# Fitting a minibinder to a phage tail completion protein

A surface that mixes charges with aromatic rings poses a chemical problem: a binder must cover the greasy patches without stranding polar groups away from water. This is such a site, on the tail completion protein of an uncultured Caudovirales phage, and the binder is a 77-residue miniprotein. Every structure and outcome here comes from computation, with nothing measured at the bench.

Target sequence: MSESREESLVNLTHHILSTAIESGSRYWADFGTYEWSPRISEVGQDIPFRVTPILVREWEVSEGDTRKMTRVSGEMIGQAIFDICEDPSMPEHWRTKMKELIDEPAGADYDAEDADVILQYVMFKDIVYG

Starting binder: SRSYIAFLRRRLRHLRRAIDLFNDPEFVERYQERRRRNPDAEDEAFADGLLFNPDGSPSPRQRAIYAYYYVVLELLQ

A model of the two together, with the target as the first chain:
Amino acid sequence: MSESREESLVNLTHHILSTAIESGSRYWADFGTYEWSPRISEVGQDIPFRVTPILVREWEVSEGDTRKMTRVSGEMIGQAIFDICEDPSMPEHWRTKMKELIDEPAGADYDAEDADVILQYVMFKDIVYG
Amino acid sequence: SRSYIAFLRRRLRHLRRAIDLFNDPEFVERYQERRRRNPDAEDEAFADGLLFNPDGSPSPRQRAIYAYYYVVLELLQ
Repeated sequence: MSESREESLVNLTHHILSTAIESGSRYWADFGTYEWSPRISEVGQDIPFRVTPILVREWEVSEGDTRKMTRVSGEMIGQAIFDICEDPSMPEHWRTKMKELIDEPAGADYDAEDADVILQYVMFKDIVYG
Repeated sequence: SRSYIAFLRRRLRHLRRAIDLFNDPEFVERYQERRRRNPDAEDEAFADGLLFNPDGSPSPRQRAIYAYYYVVLELLQ
């Protein structure tokens, strides 16, 4: 039995968030406590991979400014993917990439740079670093 | 399952690339400089989240991530 596209998209959002945390966005962001399910004791049960919402903070703070910080969830990652598709200020190749993720989430070909761009969009509605 | 195994292997590959980046002296110098310019605001919420110690070595959190992936991959094979 195959997953629905919606189920596969939710799985993908958590995989993308995990990729940004572990690799893609470490050059500009700090992350709070990183937890996910399933735990080791739950492996083998029908529990999909899910990241607990996590604090994300940028490193740089100009004098007098507050660091940009927010608690990021898989749902926010998913919303960013959809929003990038419709954002004319985003480069066309990124809009095309996000549409591919939405159309075929189960076999999506993404990398650390893709995850980073999506997380930056969550934080800034733009690509600020890189 | 097969898809979870594939996902975990992808995560390990990405984590290894991040570790390789921290073996690059030029990147480490830039990373350390940026950390110095923006010292932590004494926010304990971020203390446990470091993937790399300030000196660039693997943090306890990174080691826990590796242990999880290797244990789970062994269990699923």

Each candidate mutates the running best, initially the starting binder, and is compared with it.

## Candidate 1

Aspartate in place of Pro39 is predicted to be harmful. This loop proline has no lasting contact with the target, yet the mutant cannot be placed reliably. Proline's rigid ring may help shape the loop.

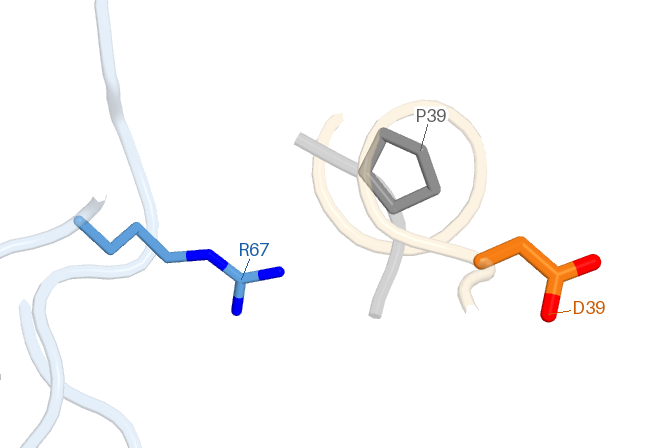
Aspartate in place of Pro39 near the target's Arg67, with the old side chain gray, the new one orange and target residues blue. These views use one predicted model apiece and draw its polar contacts as dashes; some don't hold up in repeat predictions, and the text doesn't count them.

## Candidate 2

Glutamate in place of Ala41, with methionine in place of Leu51, is predicted to diminish binding. In the binder's loop, Ala41 grazes the target's Arg57 and Arg67, while Leu51 rests against the target's Glu22 and Arg26. The mutant's placement is uncertain, and either change could be responsible.

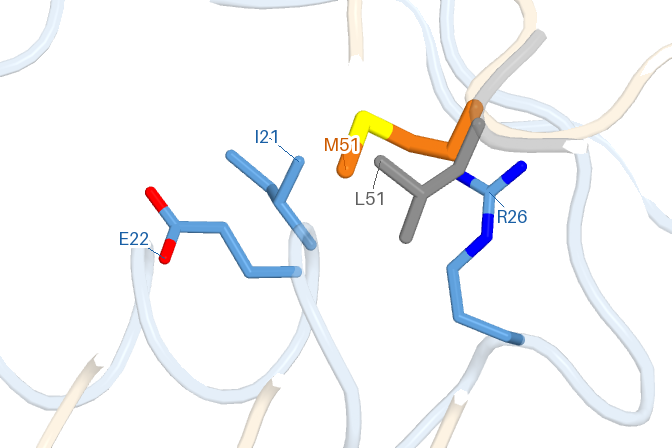
Methionine in place of Leu51, with the target's Ile21, Glu22 and Arg26.

## Candidate 3

Phenylalanine in place of Arg11 and lysine in place of Leu51 are together predicted to be harmful. From the first helix, Arg11 forms a salt bridge with the target's Glu22 and hydrogen bonds to its Ser18 and Tyr34. Phenylalanine can do neither, which may explain why no clear binding arrangement emerges, though the lysine could contribute.

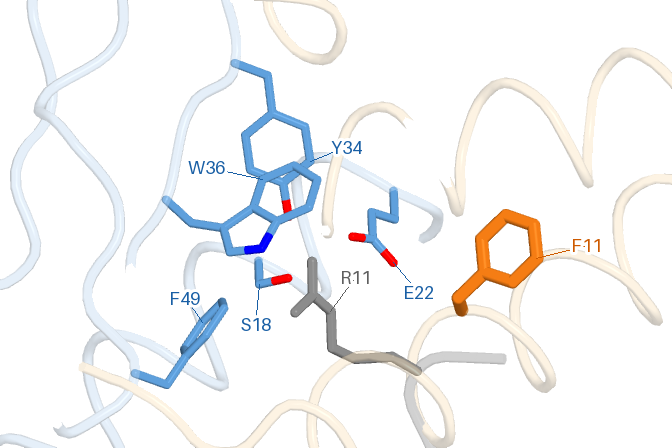
Phenylalanine in place of Arg11, overlaid on the earlier pose, with the target's Ser18, Glu22 and Tyr34.

## Candidate 4

Glutamine in place of Arg11 is predicted to boost binding. The salt bridge gives way to hydrogen bonds with the target's Ser18, Thr19 and Glu22, so a neutral amide apparently serves this polar patch well. This becomes the running best.

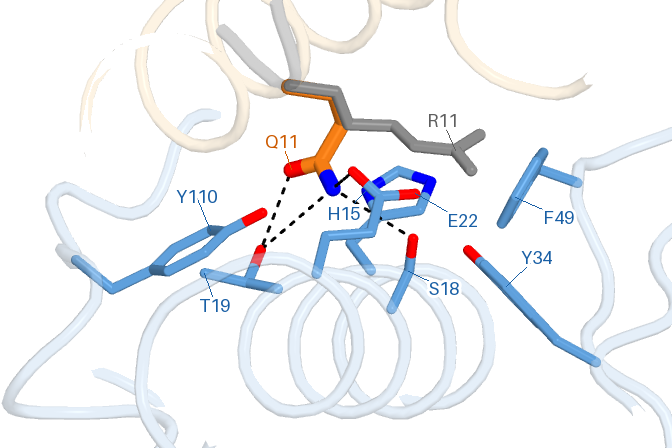
Glutamine in place of Arg11, with the target's Ser18, Thr19 and Glu22.

## Candidate 5

Glutamate in place of Arg10 is predicted to be very harmful. Arg10, in the first helix, hydrogen bonds to the target's Tyr110 and Ala108 backbone. Glutamate brings negative charge toward an already acidic loop, a plausible reason the complex becomes poorly defined.

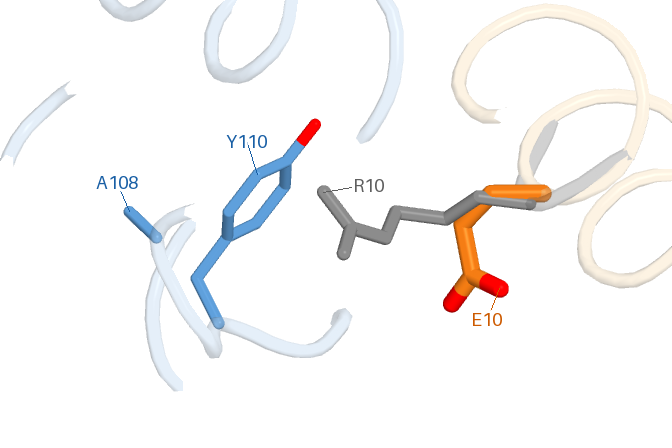
Glutamate in place of Arg10, with the target's Ala108 and Tyr110.

## Candidate 6

With leucine in place of Ala45 and valine in place of Tyr68, predicted binding diminishes sharply. Ala45 only brushes the target, whereas Tyr68, in the third helix, lies along the target's Trp36, Pro38, Arg39 and Ile40. The mutant has no dependable placement, so crowding by leucine and lost contact from valine both remain possible.

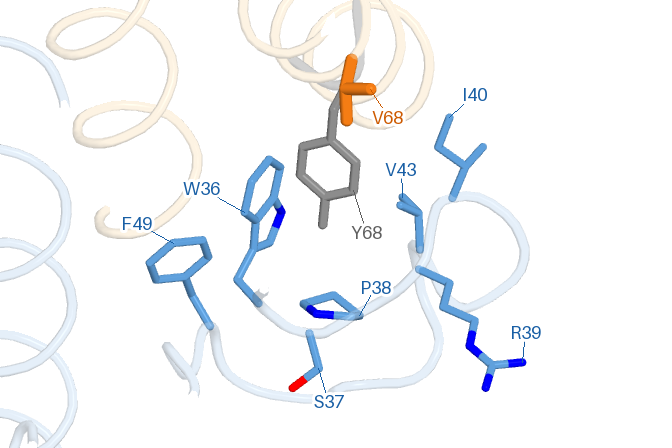
Valine in place of Tyr68, with the target's Trp36, Pro38, Arg39 and Ile40.

## Candidate 7

Valine in place of Phe46 is predicted to diminish binding greatly. The ring reaches from the binder's loop to the target's Asp30, Phe31, Gly32, Leu55, Arg57 and Met69. Valine is probably too short to cover this strand surface, and no convincing complex results.

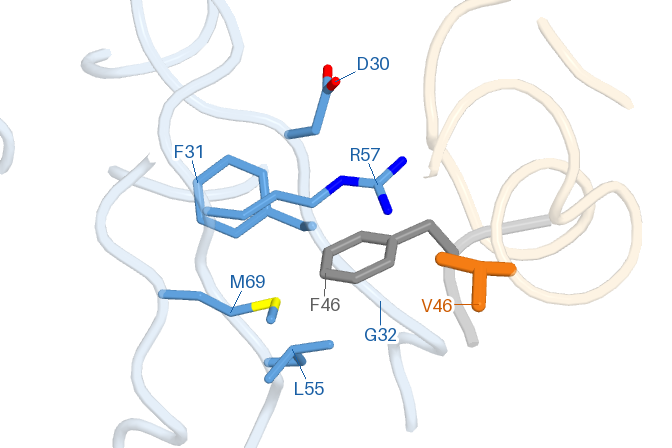
Valine in place of Phe46, with the target's Phe31, Leu55, Arg57 and Met69.

## Candidate 8

Valine in place of Ala41 is predicted to be harmful. Alanine skims the target's Arg57, and valine finds no consistent partner. Elsewhere, the binder's Leu51 leaves the target's Ile21, hinting that the branched side chain disturbs the loop.

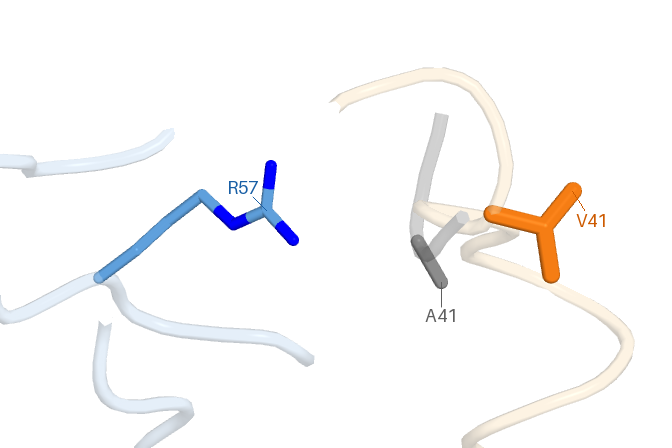
Valine in place of Ala41, with the target's Arg57.

## Candidate 9

Arginine in place of Gln11, plus asparagine in place of His14, is predicted to be strongly harmful. His14, in the first helix, touches the target's Thr19 and Asp111 and makes a backbone hydrogen bond with its Ser23. The mutant's placement is unresolved. Since the starting binder accommodates Arg11, suspicion falls mainly on losing the histidine ring.

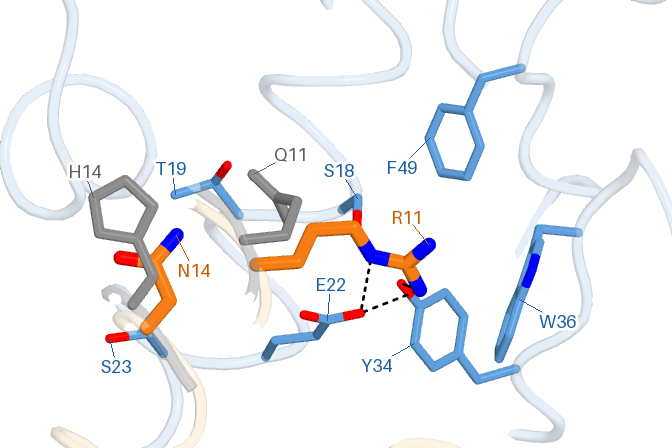
Arginine in place of Gln11 and asparagine in place of His14, with the target's Thr19, Glu22 and Ser23.

## Candidate 10

Glutamate in place of Arg34 and isoleucine in place of Leu51 are predicted to diminish binding severely. Arg34, in the second helix, lies against the target's Trp59 and Glu60. Charge repulsion could explain why the model cannot settle on a complex, but reshaping Leu51 beside the target's Ile21, Glu22 and Arg26 may also matter.

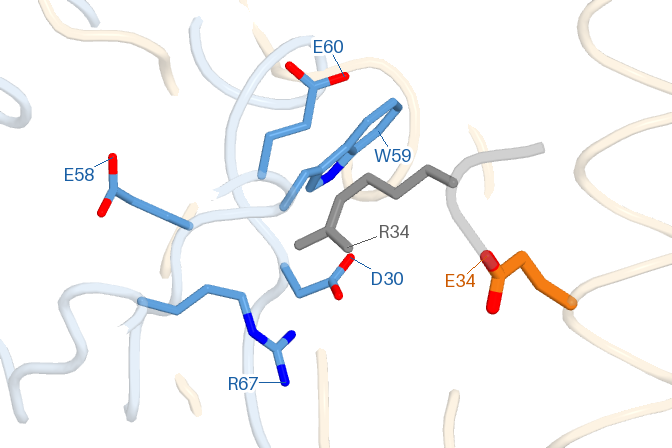
Glutamate in place of Arg34, overlaid on the earlier pose, with the target's Trp59 and Glu60.

## Candidate 11

Arginine in place of Gln11, with glutamine in place of Tyr68, is predicted to boost binding greatly. Arg11 regains its salt bridge to the target's Glu22, and Gln68 keeps only the target's Trp36 among tyrosine's partners. The binder repositions, and its Arg13 gains a salt bridge to the target's Asp109.

Only Gln68 distinguishes this sequence from the start, so it earns the credit, perhaps by allowing a better overall seating. This is the new running best.

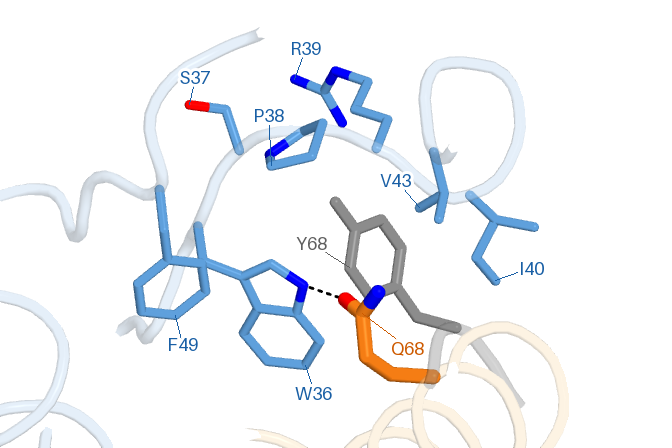
Glutamine in place of Tyr68, with the target's Trp36, Pro38 and Ile40.

## Candidate 12

Histidine in place of Arg30 and serine in place of Ala64 are jointly predicted to be helpful. In the second helix, Arg30 hardly reaches the target's Trp59; histidine nestles against both Trp59 and the target's Tyr27, hydrogen bonding to the latter's backbone. Position 64 stays clear of the target, though an indirect contribution is possible. Both mutations carry forward.

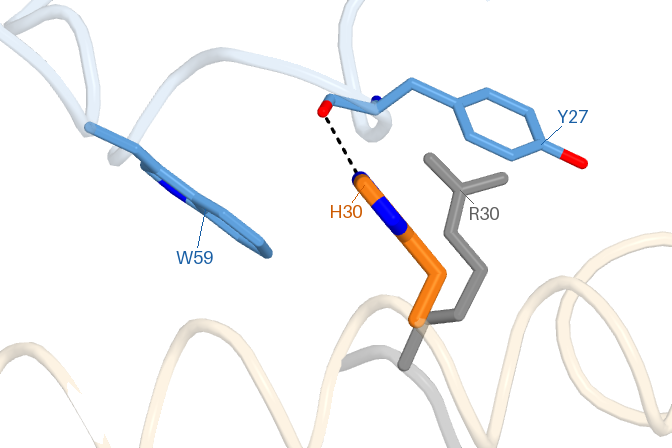
Histidine in place of Arg30, with the target's Tyr27 and Trp59.

## Candidate 13

Isoleucine in place of Ala18 is predicted to be highly harmful. This first-helix alanine sits against the target's Glu22, probably leaving little room for a branched side chain. The mutant finds no reliable fit.

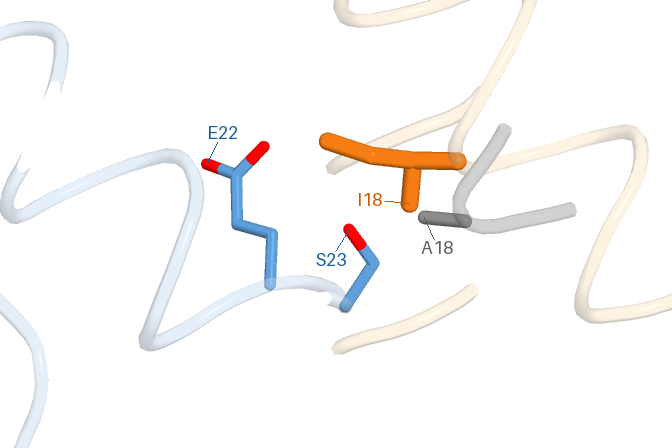
Isoleucine in place of Ala18, with the target's Glu22 and Ser23.

## Candidate 14

Predicted binding diminishes steeply with leucine in place of Phe7 and tyrosine in place of Gln68. Phe7, in the first helix, contacts the target's His15, Ile40, Val43 and Phe49. Leucine may underfill that largely greasy patch, while tyrosine undoes the earlier gain. The resulting complex is too uncertain to show which matters more.

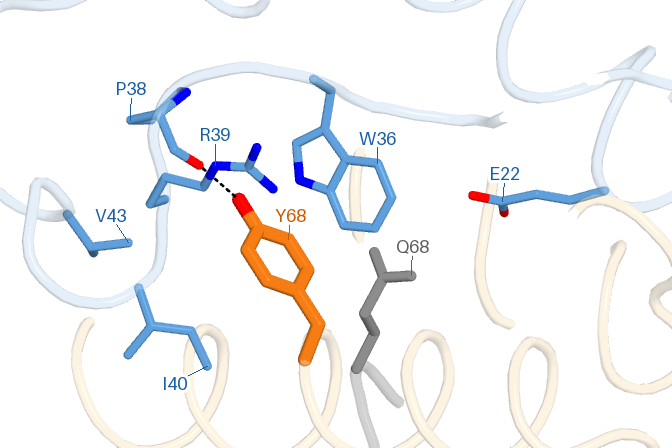
Tyrosine in place of Gln68, with the target's Trp36, Pro38 and Ile40.

## Candidate 15

Serine in place of Gly49, alongside arginine in place of Gln68, is predicted to be very harmful. Serine keeps glycine's backbone bond to the target's Arg26 and adds hydrogen bonds to its Arg26, Asp30 and Phe31. Arginine stays against the target's Trp36 and gains a salt bridge to its Glu22. These added contacts do not explain the result.

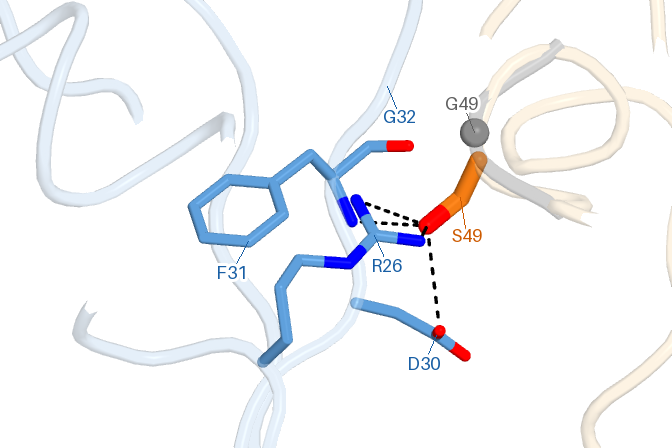
Serine in place of Gly49, with the target's Arg26, Asp30 and Phe31.

## Candidate 16

Arginine in place of His30, with leucine in place of Arg61, is predicted to be harmless, leaving things about level. Arg30 drops histidine's contacts. Leu61, in the third helix, still touches the target's Tyr34 but loses the hydrogen bond to its backbone. Either those interactions are dispensable or the mutations offset each other. The running best stays.

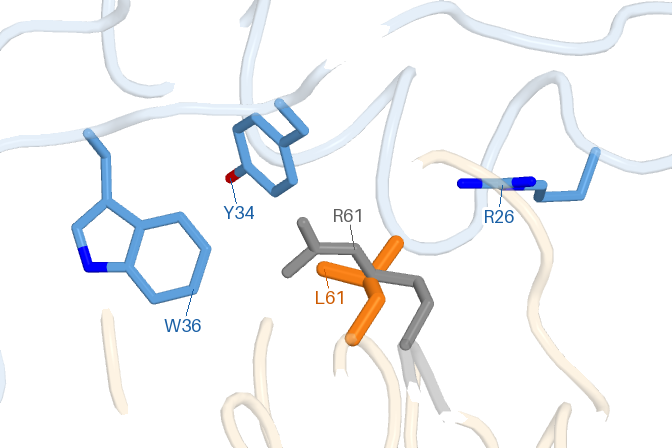
Leucine in place of Arg61, with the target's Arg26, Tyr34 and Trp36.

## Candidate 17

Leucine in place of Arg11 and methionine in place of Leu75 are predicted to diminish binding drastically. Leu11 touches the target's Trp36 but abandons its Ser18 and Glu22, plausibly the main cost. In the third helix, Met75 trades the target's Ile40 and Ser41 for its Val43, which may also contribute.

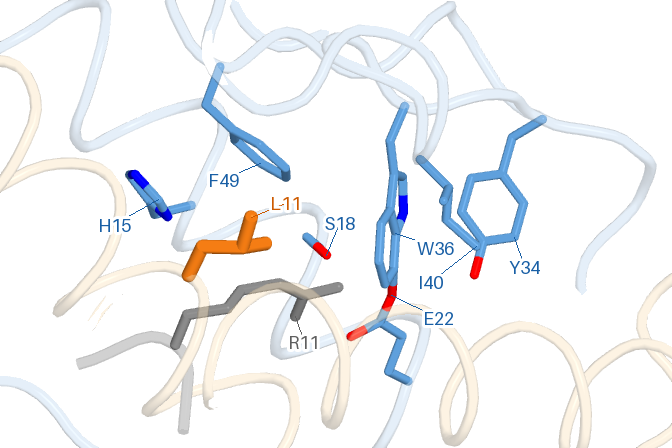
Leucine in place of Arg11, with the target's Ser18, Glu22 and Trp36.

## Candidate 18

Threonine in place of Arg10, plus glycine in place of Asn38, is predicted to be harmful. Threonine still meets the target's Tyr110 but loses the hydrogen bond to its Ala108 backbone. Glycine gives up only faint contacts, yet may loosen the loop: the binder's Asp40 loses its salt bridge to the target's Arg67.

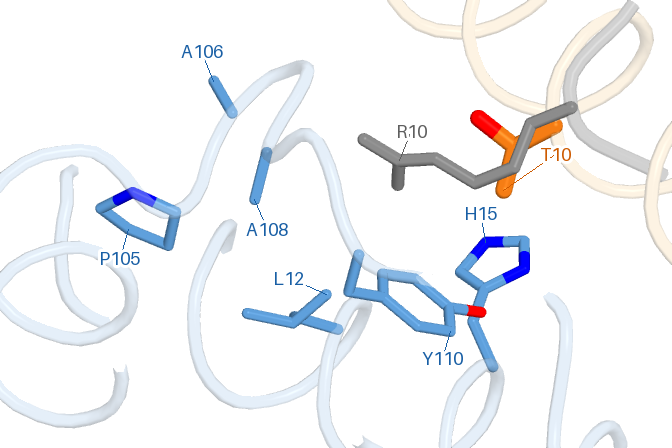
Threonine in place of Arg10, with the target's Ala108 and Tyr110.

## What this target wants

The best design overall is candidate 12, which carries His30, Ser64 and Gln68. Its interface is confidently modelled, and it is predicted to bind far better than the start.

Final binder: SRSYIAFLRRRLRHLRRAIDLFNDPEFVEHYQERRRRNPDAEDEAFADGLLFNPDGSPSPRQRSIYAQYYVVLELLQ

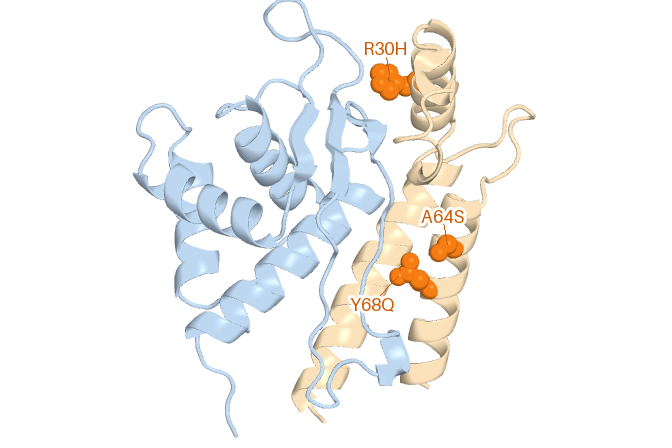
The final complex, with the target pale blue, the binder pale orange and side chains that differ from the start as orange spheres.

The predictions favor an aromatic ring at binder position 46, arginine at 10 beside the target's acidic loop, and a polar side chain at 11, arginine or glutamine, facing the target's Ser18 and Glu22. At 68 they favor glutamine over tyrosine, despite its smaller footprint. Paired mutations more tentatively support keeping the binder's Phe7, His14, Arg34, Gly49 and Leu51, while His30 appears replaceable.

The same predictions argue against acids at 10 and probably 34, greasy side chains at 11, branched bulk at 18 or 41, and aspartate in place of Pro39. Added contacts alone are a poor guide, since the favored design depends on how the whole binder sits.